Biochemist: A phenylalanine near the end of the target's sequence stands out at this site, its ring within reach of the antibody's light chain. The target is the SPOR domain of the cell division protein FtsN from Caulobacter vibrioides, and the binder is an Fv.

The target sequence is: AVSTGPASVQIGALSSPALADKAWAEAVRLAPGLAAGKGKKVETVDKNGTTLYRTSVTGFATREAAKAFCEAIAASGKSCFVK

The starting design is: VH: EVQLVESGGGLVQPGGSLRLSCAASGFTFSDYGMNWVRQAPGKGLEWVGEIQSKPKSYTTHYAESVKGRFTISRDDSKNSLYLQMNSLKTEDTAVYYCARGLDQTGGDNPDGGLLAPWGQGTTVTVSS VL: DIVMTQTPLSLSVTPGQPASISCKSSQSLEDEDYFIPPNWVLQKPGQSPQRLIYESGFRDSGVPDRFSGSGSGTDFTLKISRVEAEDVGVYYCMQYFTPPTFGQGTKLEIK

This is the structural model for those sequences.
Amino acid sequence: AVSTGPASVQIGALSSPALADKAWAEAVRLAPGLAAGKGKKVETVDKNGTTLYRTSVTGFATREAAKAFCEAIAASGKSCFVK
Amino acid sequence: EVQLVESGGGLVQPGGSLRLSCAASGFTFSDYGMNWVRQAPGKGLEWVGEIQSKPKSYTTHYAESVKGRFTISRDDSKNSLYLQMNSLKTEDTAVYYCARGLDQTGGDNPDGGLLAPWGQGTTVTVSS
Amino acid sequence: DIVMTQTPLSLSVTPGQPASISCKSSQSLEDEDYFIPPNWVLQKPGQSPQRLIYESGFRDSGVPDRFSGSGSGTDFTLKISRVEAEDVGVYYCMQYFTPPTFGQGTKLEIK
Repeated sequence: AVSTGPASVQIGALSSPALADKAWAEAVRLAPGLAAGKGKKVETVDKNGTTLYRTSVTGFATREAAKAFCEAIAASGKSCFVK
Repeated sequence: EVQLVESGGGLVQPGGSLRLSCAASGFTFSDYGMNWVRQAPGKGLEWVGEIQSKPKSYTTHYAESVKGRFTISRDDSKNSLYLQMNSLKTEDTAVYYCARGLDQTGGDNPDGGLLAPWGQGTTVTVSS
Repeated sequence: DIVMTQTPLSLSVTPGQPASISCKSSQSLEDEDYFIPPNWVLQKPGQSPQRLIYESGFRDSGVPDRFSGSGSGTDFTLKISRVEAEDVGVYYCMQYFTPPTFGQGTKLEIK
């Protein structure tokens, strides 16, 4: 089952859908307990003519839970941004 | 095995012209944007410019320091990238590298990402 | 242009010890809707540059897991958990938007 909730963790604006999927999978793998049941959101954005794929781990009940996930994956070298 | 090989460097006087080439192999060249990056002796890296692939209409962008003097082009049928350098200045003295840019097809290619691989470089010396 | 400022500019490390390189941008590399961390590039002595870390922190092919990149906003860090002799060279951070720019480089040497 996929968790629902208003908070999310943006893990990057990737250069392709395949890299977006890879980034999401790696983030979840780095903190699997905190990521259990969490969702994926991939959105296109334009940055100076370049199409990028903004990728997020979604479904955190609170900003505090999202921060905990972000801090956990940052310990393993992932950059992140709580929304 | 992806390879990029630069050629065409040499000694040229200020105000002169030189044309660099970059031969690509081991990937679908026409899918990717391409970049030129240079490194002056004993200095760090400086991006020179890019040329996008056909889906992005071969649009070019240049660093301000070279705009109006350098022209980037490509020939997808020859897997080749070019840098035409005109009105050369002594501060253009550098090793010039080509580097692969982004996959611009919008496909599911996991090998994307900017500025990898890099070529071995070709040296341009501008002096009187 | 976004200025990328690296510290330290030179680093001497005993083999097996950790190393950390800071990269600060003159403008945020994230806004409300985007997070775009810098790439990290290594130039070993006498060689052309090679990419180490790109996009959201991916290690390029053949890069050991002792390398990691992290950060947000204007503050980014490359960490090497255990420095080895093969790690010597100059490390650059690079932002790749409007136009791409590199930090000044950090020379890593073995003590």

Structural biologist: Numbering runs sequentially along each chain, without an antibody scheme. Every structure here is predicted, and every verdict on binding is computed from those structures rather than measured.

Biochemist: How does heavy G106V in CDR-H3 fare together with light E55Q in CDR-L2?

Structural biologist: That variant comes out far behind the starting design, our first reference, in the prediction. Heavy Gly106 only grazes the target, while light Glu55 packs against target Leu14 and Ser15 and hydrogen-bonds to the serine's backbone and side chain. The variant cannot be placed reliably, so its contacts are unknown. Either a stiffer loop or the lost carboxylate could be responsible.

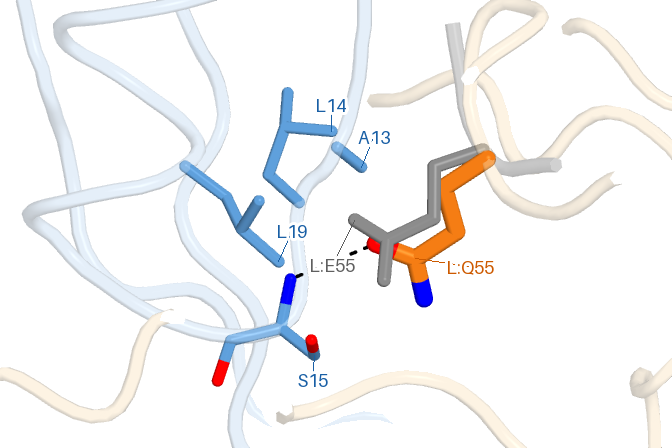
Light E55Q, with the old side chain gray, the new one orange, and target Ala13, Leu14, Ser15 and Leu19 blue. In every panel, a dashed line is a polar contact in that particular model; the discussion ignores those that don't recur across predictions.

Biochemist: What about heavy D108Y, also in CDR-H3?

Structural biologist: It comes out ahead in the prediction and becomes the reference. The aspartate hardly reaches target Pro17 and Ala18, whereas the tyrosine rests against both. A broad ring probably suits this nonpolar start of a helix better than a short, charged side chain.

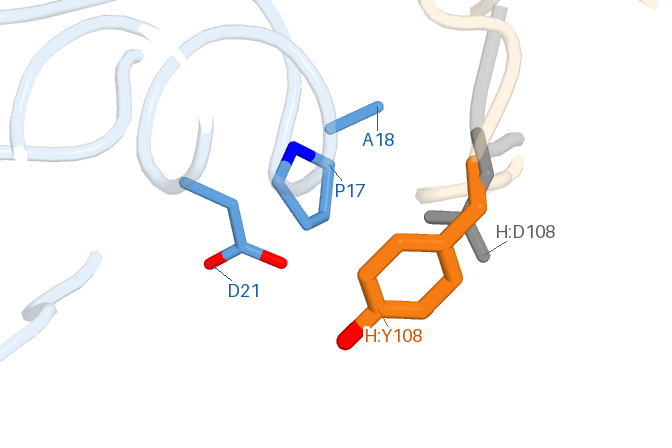
Heavy D108Y beside target Pro17, Ala18 and Asp21.

Biochemist: And isoleucine there, heavy Y108I?

Structural biologist: It probably comes out behind, so tyrosine stays. Isoleucine gives up the packing on target Pro17 and Ala18 and finds no lasting contact, although hydrogen bonds appear elsewhere. Hydrophobicity without the ring's reach seems insufficient.

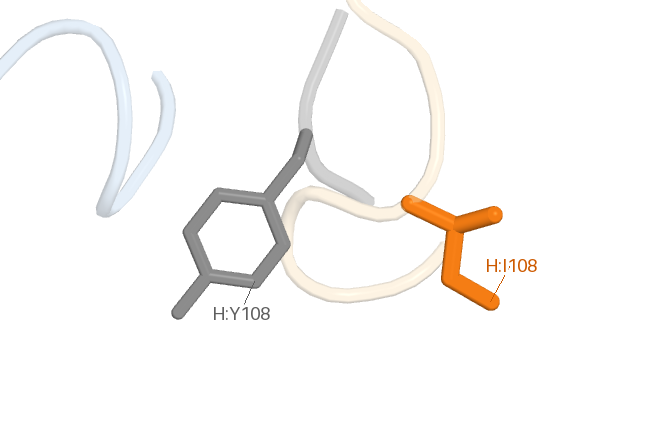
Heavy Y108I, with the old binder laid onto the new pose and no target residue near enough to draw.

Biochemist: Suppose its neighbours change, with heavy G107Y and N109S?

Structural biologist: The prediction puts this pair behind. Heavy Tyr107 packs against target Pro17, which the glycine only brushes, and heavy position 109 stays marginal. Meanwhile heavy Tyr108 loses target Ala18, and heavy Leu102 loses target Ser15. The added ring may unsettle the loop, but neither change is isolated.

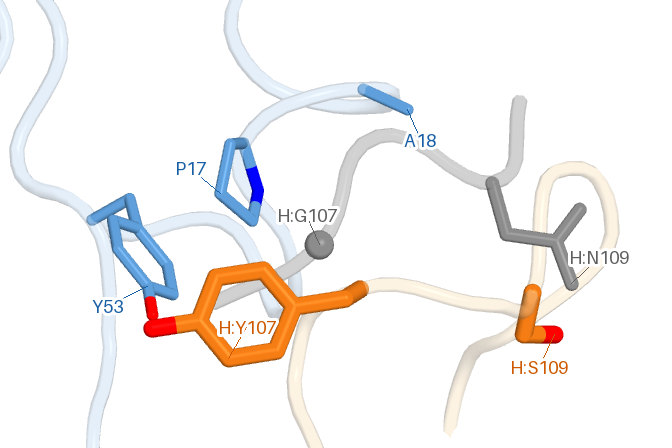
Heavy G107Y and N109S with target Pro17, Ala18 and Tyr53.

Biochemist: What does light D33L do in CDR-L1?

Structural biologist: It comes out behind the reference. The aspartate forms a salt bridge with target Arg54 and bonds through its backbone to target Gln10, while leucine merely skims both. Taking a negative partner from the arginine is a plausible cost.

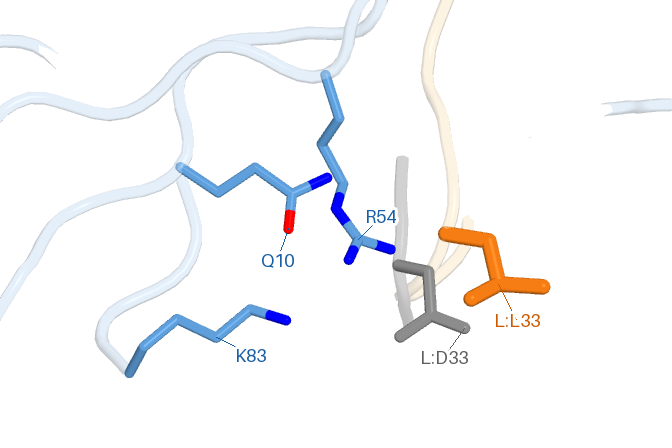
Light D33L near target Gln10, Arg54 and Lys83.

Biochemist: And next door, light Y34I?

Structural biologist: The two are about level in the prediction, and the reference stands. Tyrosine lies against target Val45 and Lys47 and hydrogen-bonds to the lysine. Isoleucine drops that bond but extends the packing to target Ala13 and Leu52, apparently an even trade.

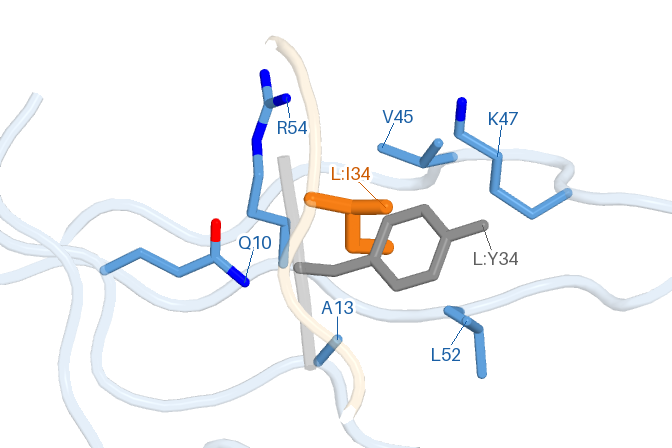
Light Y34I among target Ala13, Val45, Lys47 and Leu52.

Biochemist: What happens with heavy Y108D plus N109S?

Structural biologist: That variant falls behind. Heavy Asp108 still touches target Ala18 and bonds to its backbone, and the backbone of heavy Ser109 bonds to target Ser16, but the packing on target Pro17 disappears. This fits the earlier advantage of tyrosine over aspartate, though the serine may contribute.

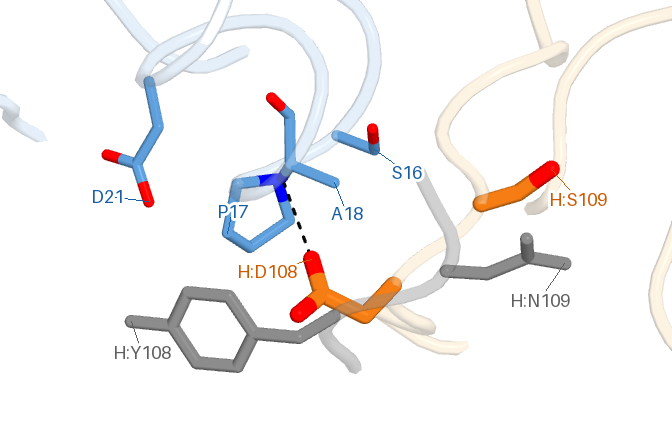
Heavy Y108D and N109S beside target Ser16, Pro17, Ala18 and Asp21.

Biochemist: How about heavy K56L in CDR-H2, combined with heavy G107Y?

Structural biologist: Together they come out behind. Leucine exchanges the lysine's hydrogen bond to target Thr51 for packing against target Gly49. Heavy Tyr107 again settles on target Pro17, and heavy Leu102 and Tyr108 lose the same contacts as before. That repetition casts suspicion on heavy Tyr107 without separating its effect.

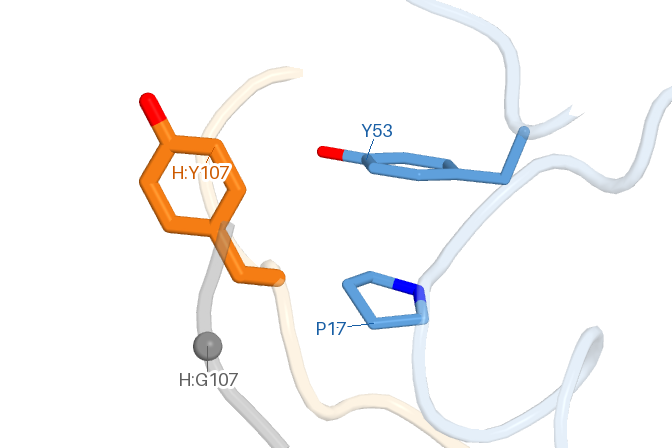
Heavy G107Y with target Pro17 and Tyr53.

Biochemist: Back in CDR-L1, what comes of light E30M?

Structural biologist: It moves ahead in the prediction and is carried forward. The glutamate touches target Phe81 in the starting design but has no stable contact in the reference. Methionine packs against that ring, plausibly because a flexible, nonpolar chain suits an aromatic face. Heavy Tyr108 also gains packing and a hydrogen bond with target Asp21.

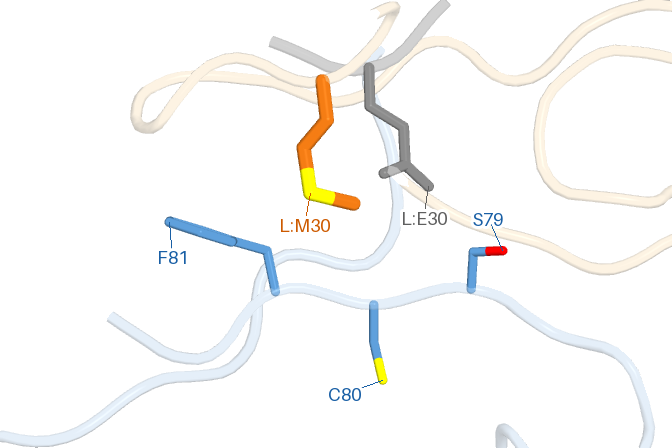
Light E30M beside target Ser79, Cys80 and Phe81.

Biochemist: Where does light F58H, in CDR-L2, land?

Structural biologist: Roughly even with the reference, which keeps phenylalanine. That ring lies across target Leu14, Leu19, Lys22, Ala23 and Glu26. Histidine retains the packing on Lys22 and hydrogen-bonds to Glu26, perhaps offsetting its smaller footprint.

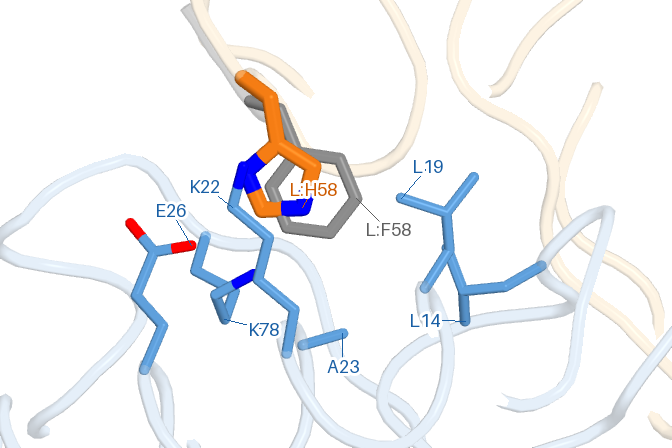
Light F58H with target Leu14, Leu19, Lys22, Ala23 and Glu26.

Biochemist: And swapping isomers in CDR-H3, heavy L114I?

Structural biologist: It comes out behind. Neither side chain holds a contact with the target, so direct contacts don't explain it. Heavy Tyr108, Asn109 and Pro110 lose interactions with target Pro17, Ser16 and Ala18, respectively, suggesting that branching nearer the backbone reshapes the loop.

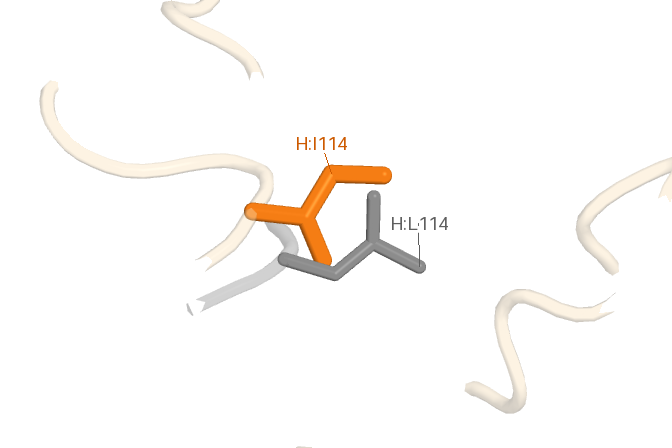
Heavy L114I, with no target residue close enough to show.

Biochemist: What if two prolines go, light P37S in CDR-L1 and light P99S in CDR-L3?

Structural biologist: The pair comes out ahead in the prediction, and both changes join the reference. Neither proline engages the target consistently. Light Ser37 now hydrogen-bonds to target Ser79, while light Ser99 still has no regular partner. Elsewhere, heavy Gln52 gains a bond to target Thr50. The new hydroxyl contact or freer backbones could help, so neither change earns the credit alone.

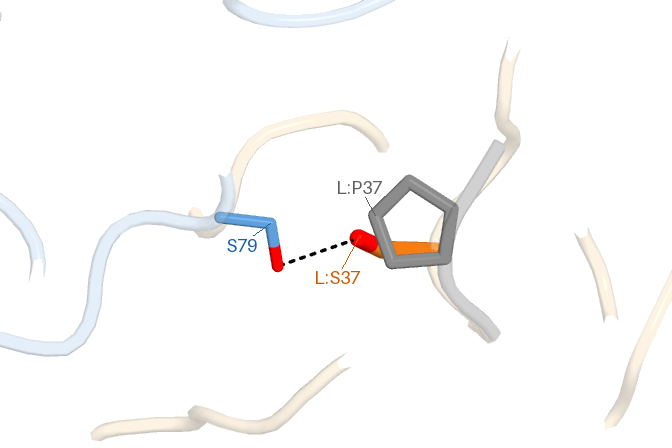
Light P37S next to target Ser79.

Biochemist: How does light F58Y compare?

Structural biologist: It comes out slightly behind. Tyrosine covers the same patch as phenylalanine and adds hydrogen bonds to the backbone of target Leu19 and Ala23, while light Ser56 loses its backbone bond to target Lys78. The contacts don't clearly explain the dip, though burying a hydroxyl may cost more than it returns.

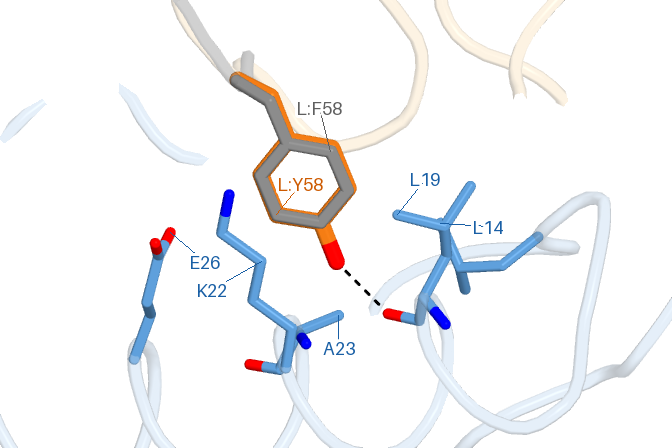
Light F58Y against target Leu14, Leu19, Lys22, Ala23 and Glu26.

Biochemist: And light F58Q, along with light F97W in CDR-L3?

Structural biologist: The prediction places that variant behind. Glutamine only skirts the patch that phenylalanine covers. Light Trp97 sits more fully on target Lys47 than its predecessor, but heavy Tyr108 loses its packing on target Pro17 and Ala18. The missing ring at light 58 is a plausible cause, with the tryptophan not excluded.

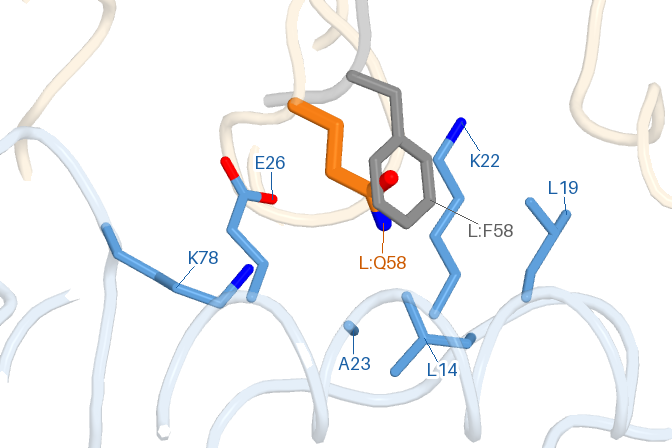
Light F58Q near target Leu14, Leu19, Lys22, Ala23 and Glu26.

Biochemist: What about keeping the charge in CDR-H2, with heavy K56R?

Structural biologist: Arginine comes out behind. It preserves the lysine's hydrogen bonds to target Thr51 and the Gly49 backbone, but not the packing on Gly49. Farther away, light Met30 leaves target Phe81, and light Glu32 and Asp33 lose backbone bonds to target Lys83 and Gln10. The bulkier group may shift how the Fv sits.

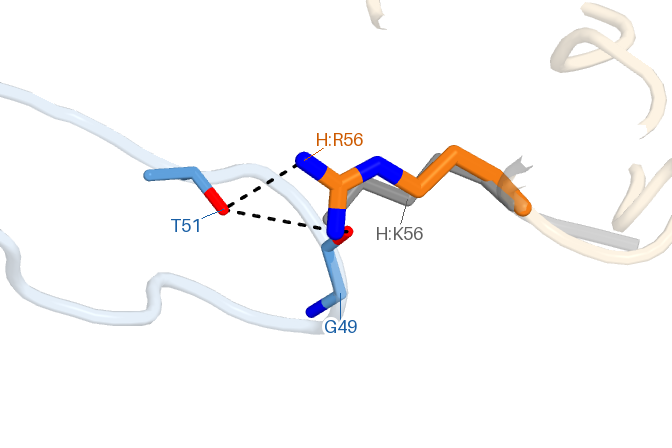
Heavy K56R beside target Gly49 and Thr51.

Biochemist: Which design is best overall?

Structural biologist: The one carrying heavy D108Y with light E30M, P37S and P99S. It comes out far ahead of the start in the prediction, and its interface is modelled with confidence.

Its sequence is: VH: EVQLVESGGGLVQPGGSLRLSCAASGFTFSDYGMNWVRQAPGKGLEWVGEIQSKPKSYTTHYAESVKGRFTISRDDSKNSLYLQMNSLKTEDTAVYYCARGLDQTGGYNPDGGLLAPWGQGTTVTVSS VL: DIVMTQTPLSLSVTPGQPASISCKSSQSLMDEDYFISPNWVLQKPGQSPQRLIYESGFRDSGVPDRFSGSGSGTDFTLKISRVEAEDVGVYYCMQYFTSPTFGQGTKLEIK

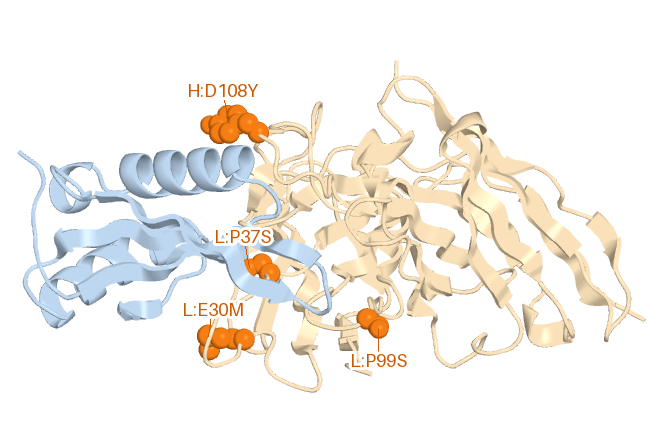
The whole final complex, with the target pale blue, the binder pale orange and side chains that differ from the start as orange spheres.

Biochemist: So what does this target want from a binder?

Structural biologist: The predictions favor tyrosine at heavy 108 over target Pro17 and Ala18, methionine at light 30 against target Phe81, and serines at light 37 and 99, taken together. They favor keeping light Asp33 near target Arg54, lysine at heavy 56, and a compact ring, phenylalanine or histidine, at light 58. Light 34 accepts tyrosine or isoleucine. Light Phe35 lies across the target's strands and light Glu55 holds target Ser15, although neither is varied alone.

They lean against a smaller residue at heavy 108, isoleucine at heavy 114, and combinations that replace heavy Gly106 or Gly107. A new hydrogen bond or contact is not enough by itself, and seems to help most when the existing packing across both chains stays largely in place.